A nanobody against a CMP/dCMP-type deaminase domain-containing protein

A methionine at the very tip of the target chain was the most distinctive residue of this site, lying among the CDR2 and CDR3 loops of the starting nanobody. The target was a CMP/dCMP-type deaminase domain-containing protein, possibly a single domain of it. Every structure and binding outcome described here came from computation, not from experiment.

Target sequence: MNLIRLAIRQAVRSQCRHRVGAVLAAGSRVVVASSNKYRNSPLIDHRNSTFHAEDAALRRARGAPVSMVFVARVNAACVPMLARPCPRCVDRLSQAGVLRAYYTAGPNTVEVLEIPPLRSRTGSA

Starting nanobody: EVQLVESGGGLVQPGGSLRLSCAASGRTSSINQMAWFRQAPGQEREFVAGIDLGININLYADSVRGRFTNSRDNSKNTLYLQMNSLRAEDTAVYYCAATTKSGIDDIPRASNYDYWGQGTLVTVSS

A model of the two together, with the target as the first chain:
């Protein structure tokens, strides 16, 4: 599980209140590794700015092909905690072609979510 | 030269519990990852739960989260799967699998596993 460990290292580097890291991969190849960031420097809202690790990683990927994401969250002691992607992030990951999301669910626990292909999710597009 | 033997399958009512065991023997010190897979009739083998032994991380399919728990007895080289709140869709043959490969990130992929047990049947029925 090298890529979930990389995501944890990204979360540890975050300076946000909720420390989240994400790794986008194509098969076993790392495409992007990123952490959540404040949205802009003069307006820092600790409650709203911190859950963009998946989004930051997707923006940095700039449309490169990806198939998997590894998402991690850590507490102040750098201990992994639940990082299940929210529905909006799942939609964005699906639109980018991500088929599987691995996320921390506790100190020694990871969960895997299968993401249906975009065609399945929209039904009409 | 790793051998895996599953046990603990059986018939159980919906909502019930069952604990599966996977006893490993042979060159057990070379095992880097172990997993449980299951296969229902007419379906593909699917990942249920796994463990990366080098970093002691448990992995679960989303479909079993909160219901199934891995545990390990290091002294007995045995992996356990505690299955709670069982449902009819959990009915399957459960297989224990192991690999000596390192650096695997796609844990749910069955082709990553070199050694397989013979399976134990779990039937969830009223």
């Amino acid at each position: 599980m090298n890529l979930i460990r990389l995501a944890i290292r990204q979360a540890v580097r975050s300076q946000c209140r909720h420390r989240v890291g994400a790794v986008l991969a194509a098969g076993s190849r790392v495409v992007v590794a990123s952490s959540n960031k404040y949205r802009n420097s003069p307006l820092i809202d600790h409650r709203n700015s911190t859950f963009h690790a998946e989004d930051a990683a997707l923006r940095r990927a700039r449309g490169a092909p990806v198939s998997m994401v590894f998402v991690a969250r850590v507490n102040a002691a750098c201990v992994p905690m639940l990082a299940r992607p929210c529905p909006r992030c799942v939609d964005r990951l699906s639109q980018a072609g991500v088929l599987r999301a691995y996320y921390t669910a506790g100190p020694n626990t990871v969960e895997v979510l299968e993401i249906p292909p975009l065609r399945s999710r929209t039904g009409s597009a | 030269e790793v051998q895996l033997v599953e046990s603990g399958g059986g018939l159980v009512q919906p909502g019930g519990s069952l604990r599966l065991s996977c006893a490993a023997s042979g060159r057990t010190s070379s095992i880097n990852q172990m997993a449980w897979f299951r296969q229902a009739p007419g379906q593909e083998r699917e990942f249920v739960a796994g463990i990366d032994l080098g970093i002691n991380i448990n992995l679960y399919a989303d479909s079993v989260r909160g219901r199934f728990t891995n545990s390990r007895d290091n002294s007995k080289n045995t992996l356990y799967l505690q299955m709670n709140s069982l449902r009819a869709e959990d009915t399957a043959v459960y297989y224990c699998a192991a690999t000596t490969k390192s650096g695997i990130d796609d844990i749910p992929r069955a082709s990553n596993y070199d050694y397989w047990g013979q399976g134990t049947l779990v039937t969830v029925s009223s």

Numbering is sequential along each chain, with no antibody scheme, and residues belong to the binder unless marked as the target's. At the start, N58, Y60 and D62 paired their backbone with the target stretch from N108 to V112, while CDR3 reached from target M1 across to target R100 and Y102. Each variant was built on the current lead and compared with it.

Variant 1. Q33A in CDR1 was combined with S111D in CDR3. Q33 had only grazed target M1, and S111 had no steady target contact. Predicted binding was stronger, and this variant became the current lead. Neither new residue held a contact with the target, but I55 and L59 now packed on target M1 and R65 on target R84, while L59 left target E111 and D105 stopped packing on target M1 and N2. The benefit was probably indirect and could not be assigned to either mutation.

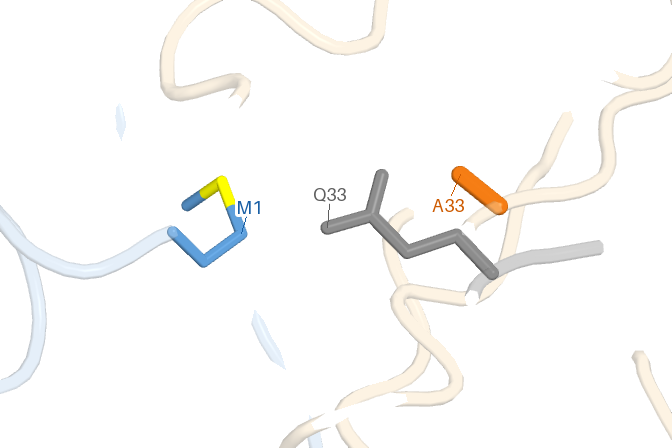
Q33A near target M1, with the old side chain in gray, the new one in orange and the target in blue. These views use one predicted model apiece and draw its polar contacts as dashes; the text goes by what most predictions agree on, which may be fewer bonds.

Variant 2. P108W put the largest side chain in place of a CDR3 proline that had packed on target Y102 and V112. The result was far weaker predicted binding. No reliable pose emerged, so there were no new contacts to interpret. The indole may simply have been too large for the space against the target's strands.

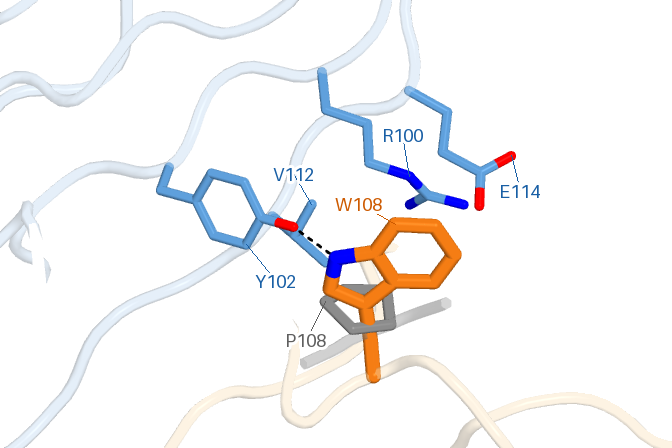
P108W with target R100, Y102, V112 and E114.

Variant 3. I57L moved the branch point of a CDR2 side chain that had rested on target V110. Predicted binding weakened. Leucine touched target N108 and T109 as well as V110, and L59 and I104 picked up packing, but D52 and I55 lost their hold on target M1. Leucine's shape may have suited the loop less well, although the contacts alone did not explain the decline.

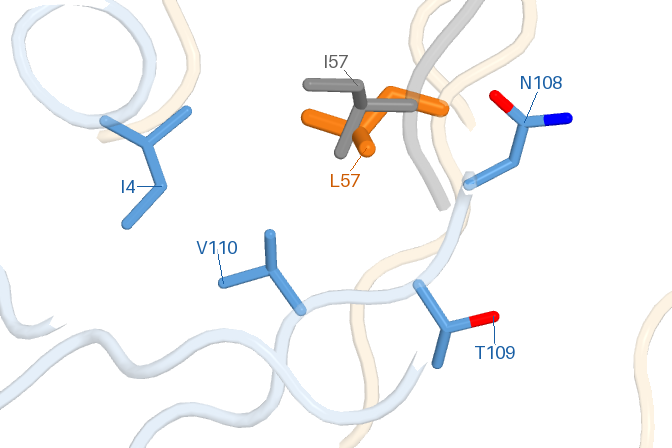
I57L with target I4, N108, T109 and V110.

Variant 4. D105F replaced a CDR3 aspartate that had hydrogen-bonded to the backbone of target N2 and L3 and packed on L3. Binding was predicted to be much weaker. Phenylalanine found no steady contact, and D52, I55 and L59 all stopped packing on target M1. An aspartate can accept hydrogen bonds from exposed backbone amides at the start of a helix. The ring could not, and its bulk probably disturbed the fit as well.

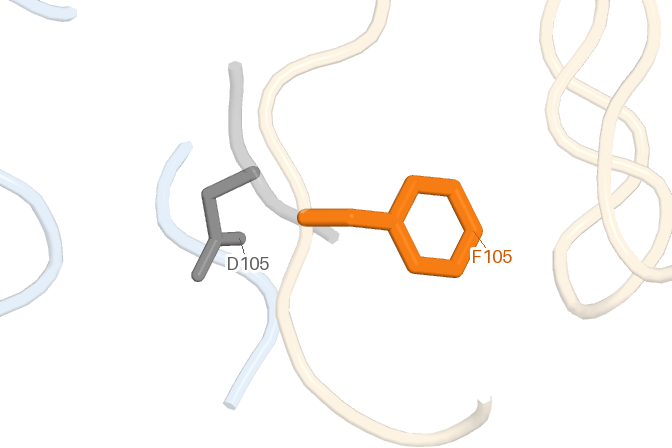
D105F, with the old binder laid onto the new pose and no target residue close enough to be drawn.

Variant 5. D106L removed a CDR3 carboxylate that had formed a salt bridge with target R100, hydrogen-bonded to target Y102 and packed on target M68. Predicted binding was essentially unchanged, and the current lead stayed. Leucine made no steady contact, and D52 and I55 let go of target M1. New packing by L59 on target E111 and V112, and by I104 on target I4, may have offset these losses.

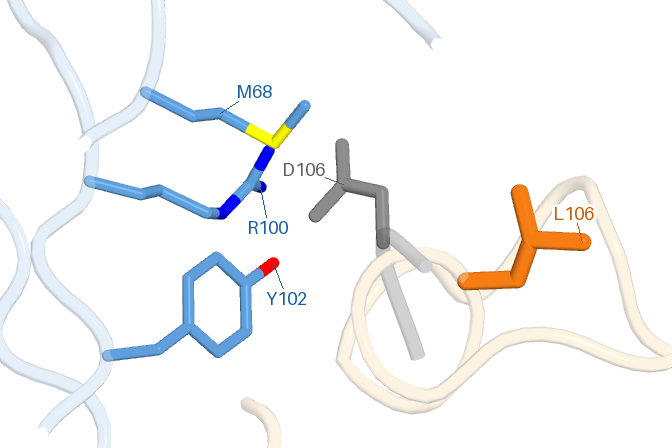
D106L with target M68, R100 and Y102.

Variant 6. D105L placed an aliphatic side chain where aspartate had bonded to the backbone of target N2 and L3. Predicted binding fell sharply. Leucine settled on target S28, M68, F70 and Y102, with a backbone hydrogen bond to Y102, while D52 and I55 lost target M1. As with phenylalanine, a bulky nonpolar group seemed unable to stay at the start of the helix, and packing elsewhere did not compensate.

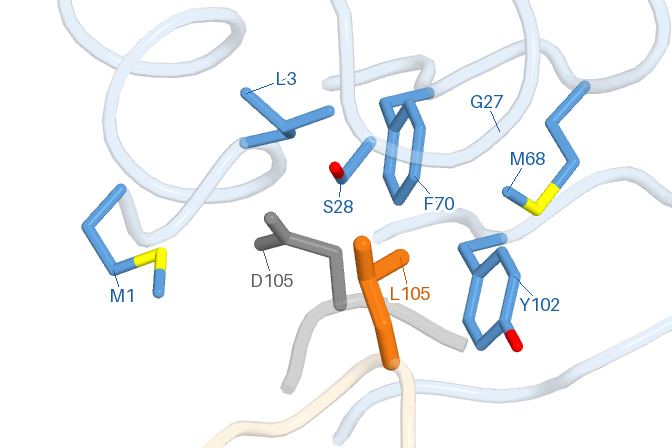
D105L with target M1, L3, G27, S28, M68, F70 and Y102.

Variant 7. L59Y in CDR2 was paired with D105A. L59 had packed on target M1, Y102 and V110, and D105 had held the backbone of target N2 and L3. Predicted binding stayed about level, so neither mutation was kept. Tyrosine packed on target Y102, V110 and V112, and alanine on target S28, while F47 lost target V112 and D52 lost target M1. The aspartate's hydrogen bonds were therefore dispensable in this combination. Either a small residue at 105 was less disruptive than a bulky one, or the tyrosine made up for a loss.

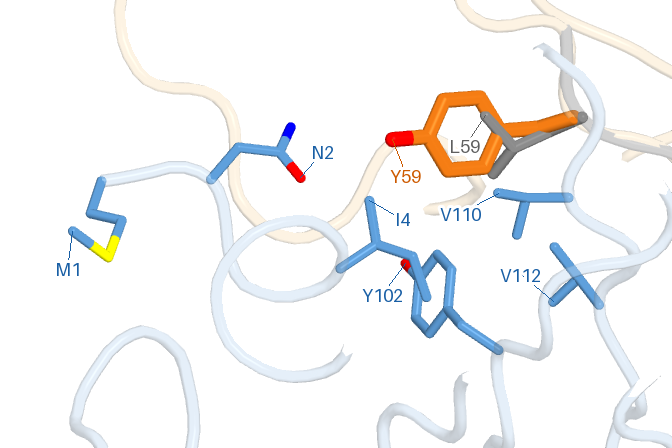
L59Y with target M1, N2, I4, Y102, V110 and V112.

Variant 8. P108V exchanged the proline lying on target Y102 and V112 for a small branched residue. This gave stronger predicted binding, and the variant became the current lead. Valine kept the proline's packing and added target R100. The backbones of V108 and I107 now hydrogen-bonded to target Y102, and D105 regained target M1. Unlike proline, valine has a backbone NH, so the gain plausibly came from freeing the backbone to bond while keeping a compact nonpolar side chain.

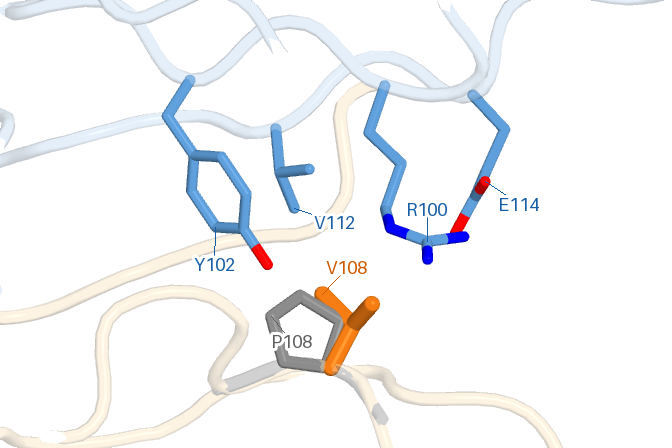
P108V with target R100, Y102, V112 and E114.

Variant 9. V108L lengthened the residue that had packed on target R100, Y102 and V112 and bonded to Y102 through its backbone. Predicted binding was weaker. Leucine packed on the same residues but lost the hydrogen bond. It also has a backbone NH, so its extra length probably pushed the main chain out of position, in keeping with the poor result for tryptophan.

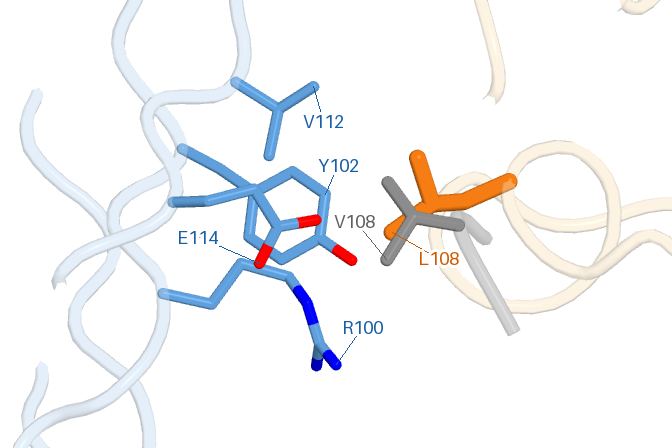
V108L with target R100, Y102, V112 and E114.

Variant 10. N58S shortened a CDR2 residue whose backbone had paired with target N108 and V110. There was no appreciable change in predicted binding, and the mutation was not retained. Serine made the same hydrogen bonds, as expected for a contact that did not involve the side chain.

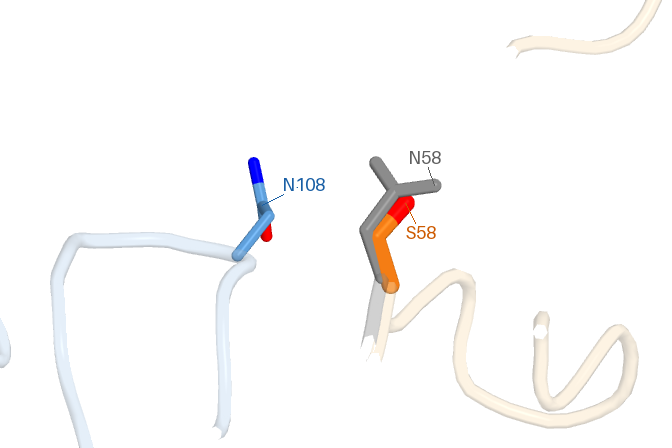
N58S beside target N108.

Variant 11. N56Q in CDR2 came together with V108T. N56 had barely reached target N108, whereas V108 had packed on target R100, Y102 and V112 and bonded to Y102. Predicted binding was far weaker. Glutamine remained peripheral. Threonine hydrogen-bonded to target R100 but lost the valine's contacts, and D52, L59 and D105 stopped packing on target M1. A hydroxyl on a nonpolar patch was a plausible cause, though the two mutations were not tested separately.

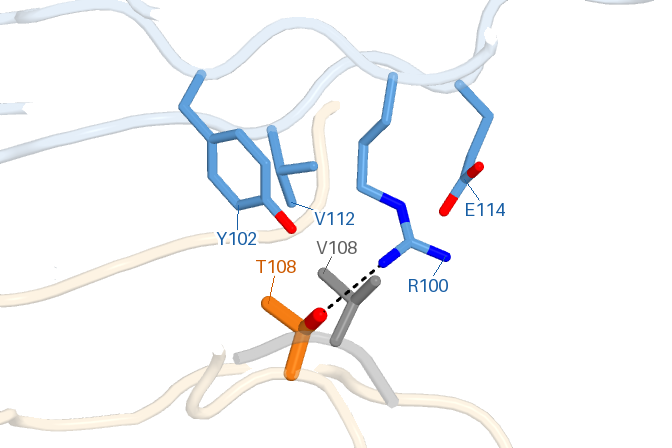
V108T with target R100, Y102, V112 and E114.

Variant 12. I104V trimmed a CDR3 residue that had met target M1 through a backbone hydrogen bond. Predicted binding held steady, and the current lead was unchanged. Valine preserved the bond, suggesting that the extra carbon of isoleucine contributed little.

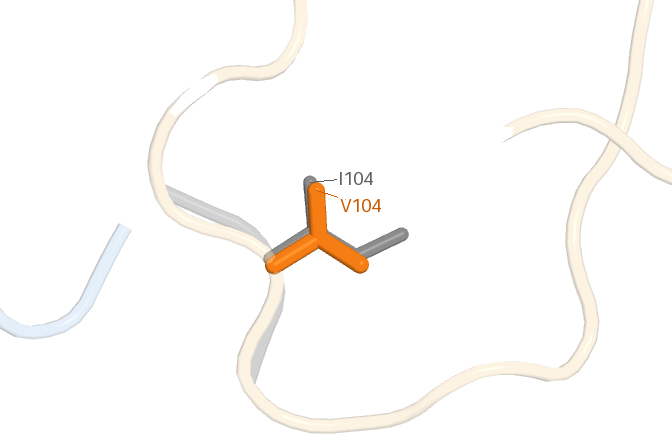
I104V, with no target residue close enough to be drawn.

Variant 13. I57M put a flexible, unbranched side chain where isoleucine had packed on target V110. The variant matched the current lead in predicted binding and did not replace it. Methionine touched target N108, T109 and V110, as leucine had, but without losses at target M1. Its flexibility may have helped, although leucine had been tried in an earlier lead.

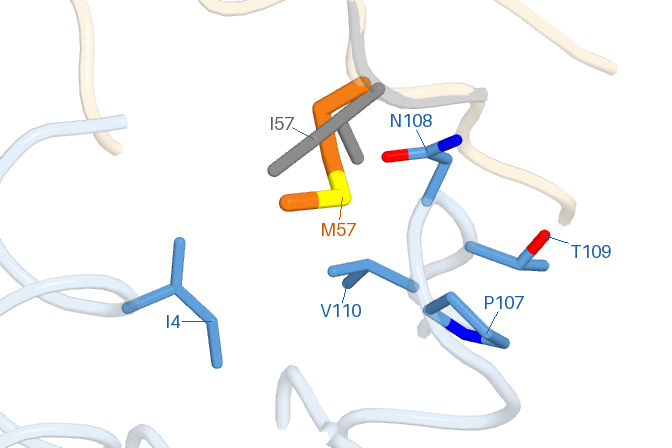
I57M with target I4, P107, N108, T109 and V110.

Variant 14. L53F enlarged a CDR2 residue that had no steady target contact. Predicted binding was about the same, so leucine stayed. The ring did not engage the target either, which likely explained the tolerance.

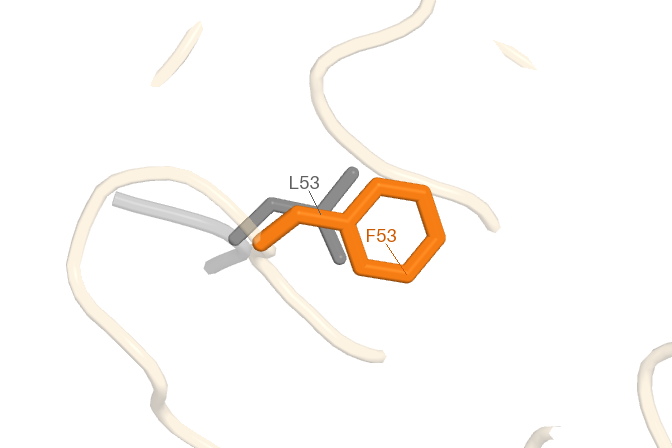
L53F, with no target residue near enough to be shown.

Variant 15. N56K added a positive charge where asparagine had only brushed target N108. This left predicted binding much as it was, and the mutation was set aside. Lysine made the same marginal contact. The tolerance hinted, without proving it, that V108T had been the costlier mutation in variant 11.

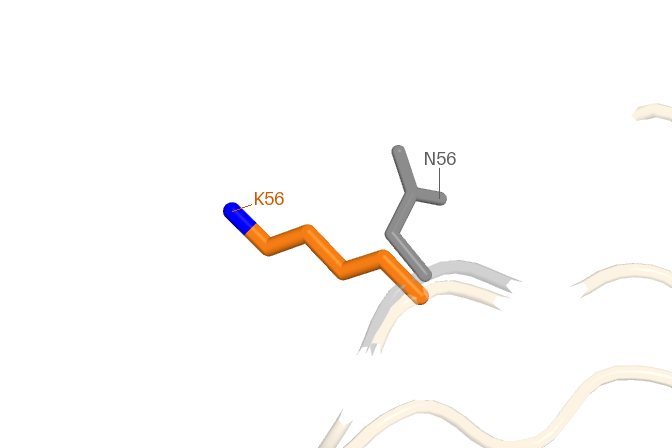
N56K, with no target residue within drawing distance.

Variant 16. D106A and R109S removed opposite charges from CDR3. D106 had packed on target M68 and R100, formed a salt bridge with R100 and hydrogen-bonded to target Y102, while R109 had sat near the like charge of target R100. Predicted binding came out weaker. Neither new residue made a steady contact, and D52 and L59 lost target M1, though L59 and I104 gained packing elsewhere. Any relief of repulsion seemed insufficient to cover the losses. Since D106L had been tolerated earlier, the missing salt bridge alone was not a sure explanation.

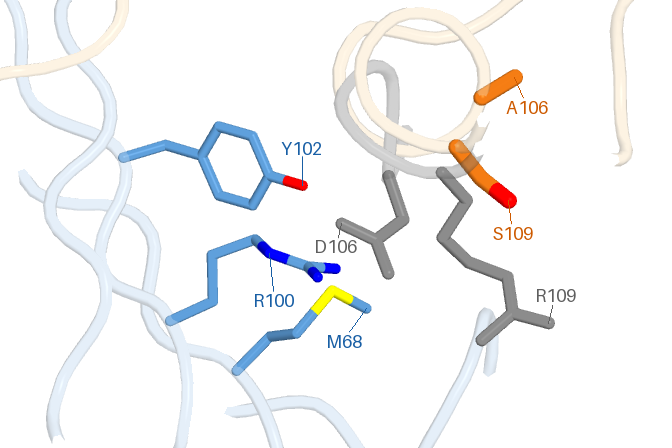
D106A and R109S with target M68, R100 and Y102.

The best design was variant 8, carrying Q33A, P108V and S111D. Its modelled interface was confident, and its predicted binding was far stronger than that of the starting nanobody.

Final nanobody: EVQLVESGGGLVQPGGSLRLSCAASGRTSSINAMAWFRQAPGQEREFVAGIDLGININLYADSVRGRFTNSRDNSKNTLYLQMNSLRAEDTAVYYCAATTKSGIDDIVRADNYDYWGQGTLVTVSS

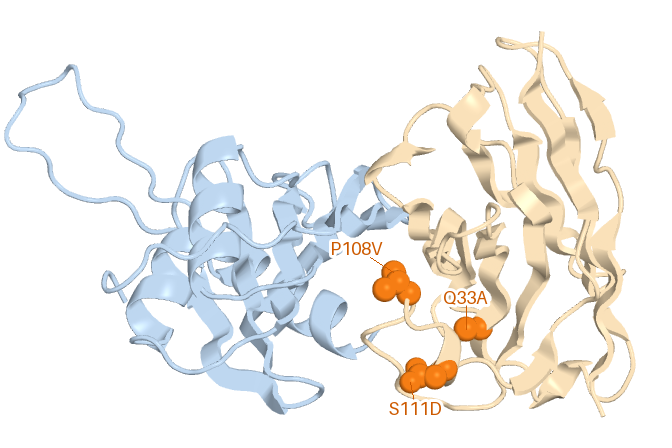
The whole final complex, with the target in pale blue, the binder in pale orange and side chains that differ from the start as orange spheres.

For this target, the predictions favored a binder that paired its backbone at 58, 60 and 62 with the target stretch from N108 to V112. Nonpolar residues at 47, 57 and 59 covered target V110, V112 and Y102, and D62 formed a salt bridge with target R84. The clearest preference was for a compact, nonpolar valine at 108, packing on target R100, Y102 and V112 with its backbone bonded to Y102. In the best design, D52, I55, L59 and CDR3 surrounded target M1, although losing some of that contact was not always costly. Aspartate suited 105, at the start of the target helix, and 106, beside target R100, but each could be replaced in at least one setting. Positions 53, 56, 58 and 104 accepted the single mutations tried. The predictions argued against bulky nonpolar residues at 105, leucine at 57, side chains larger than valine at 108 and, less certainly, a polar residue at 108 or the joint removal of the charges at 106 and 109.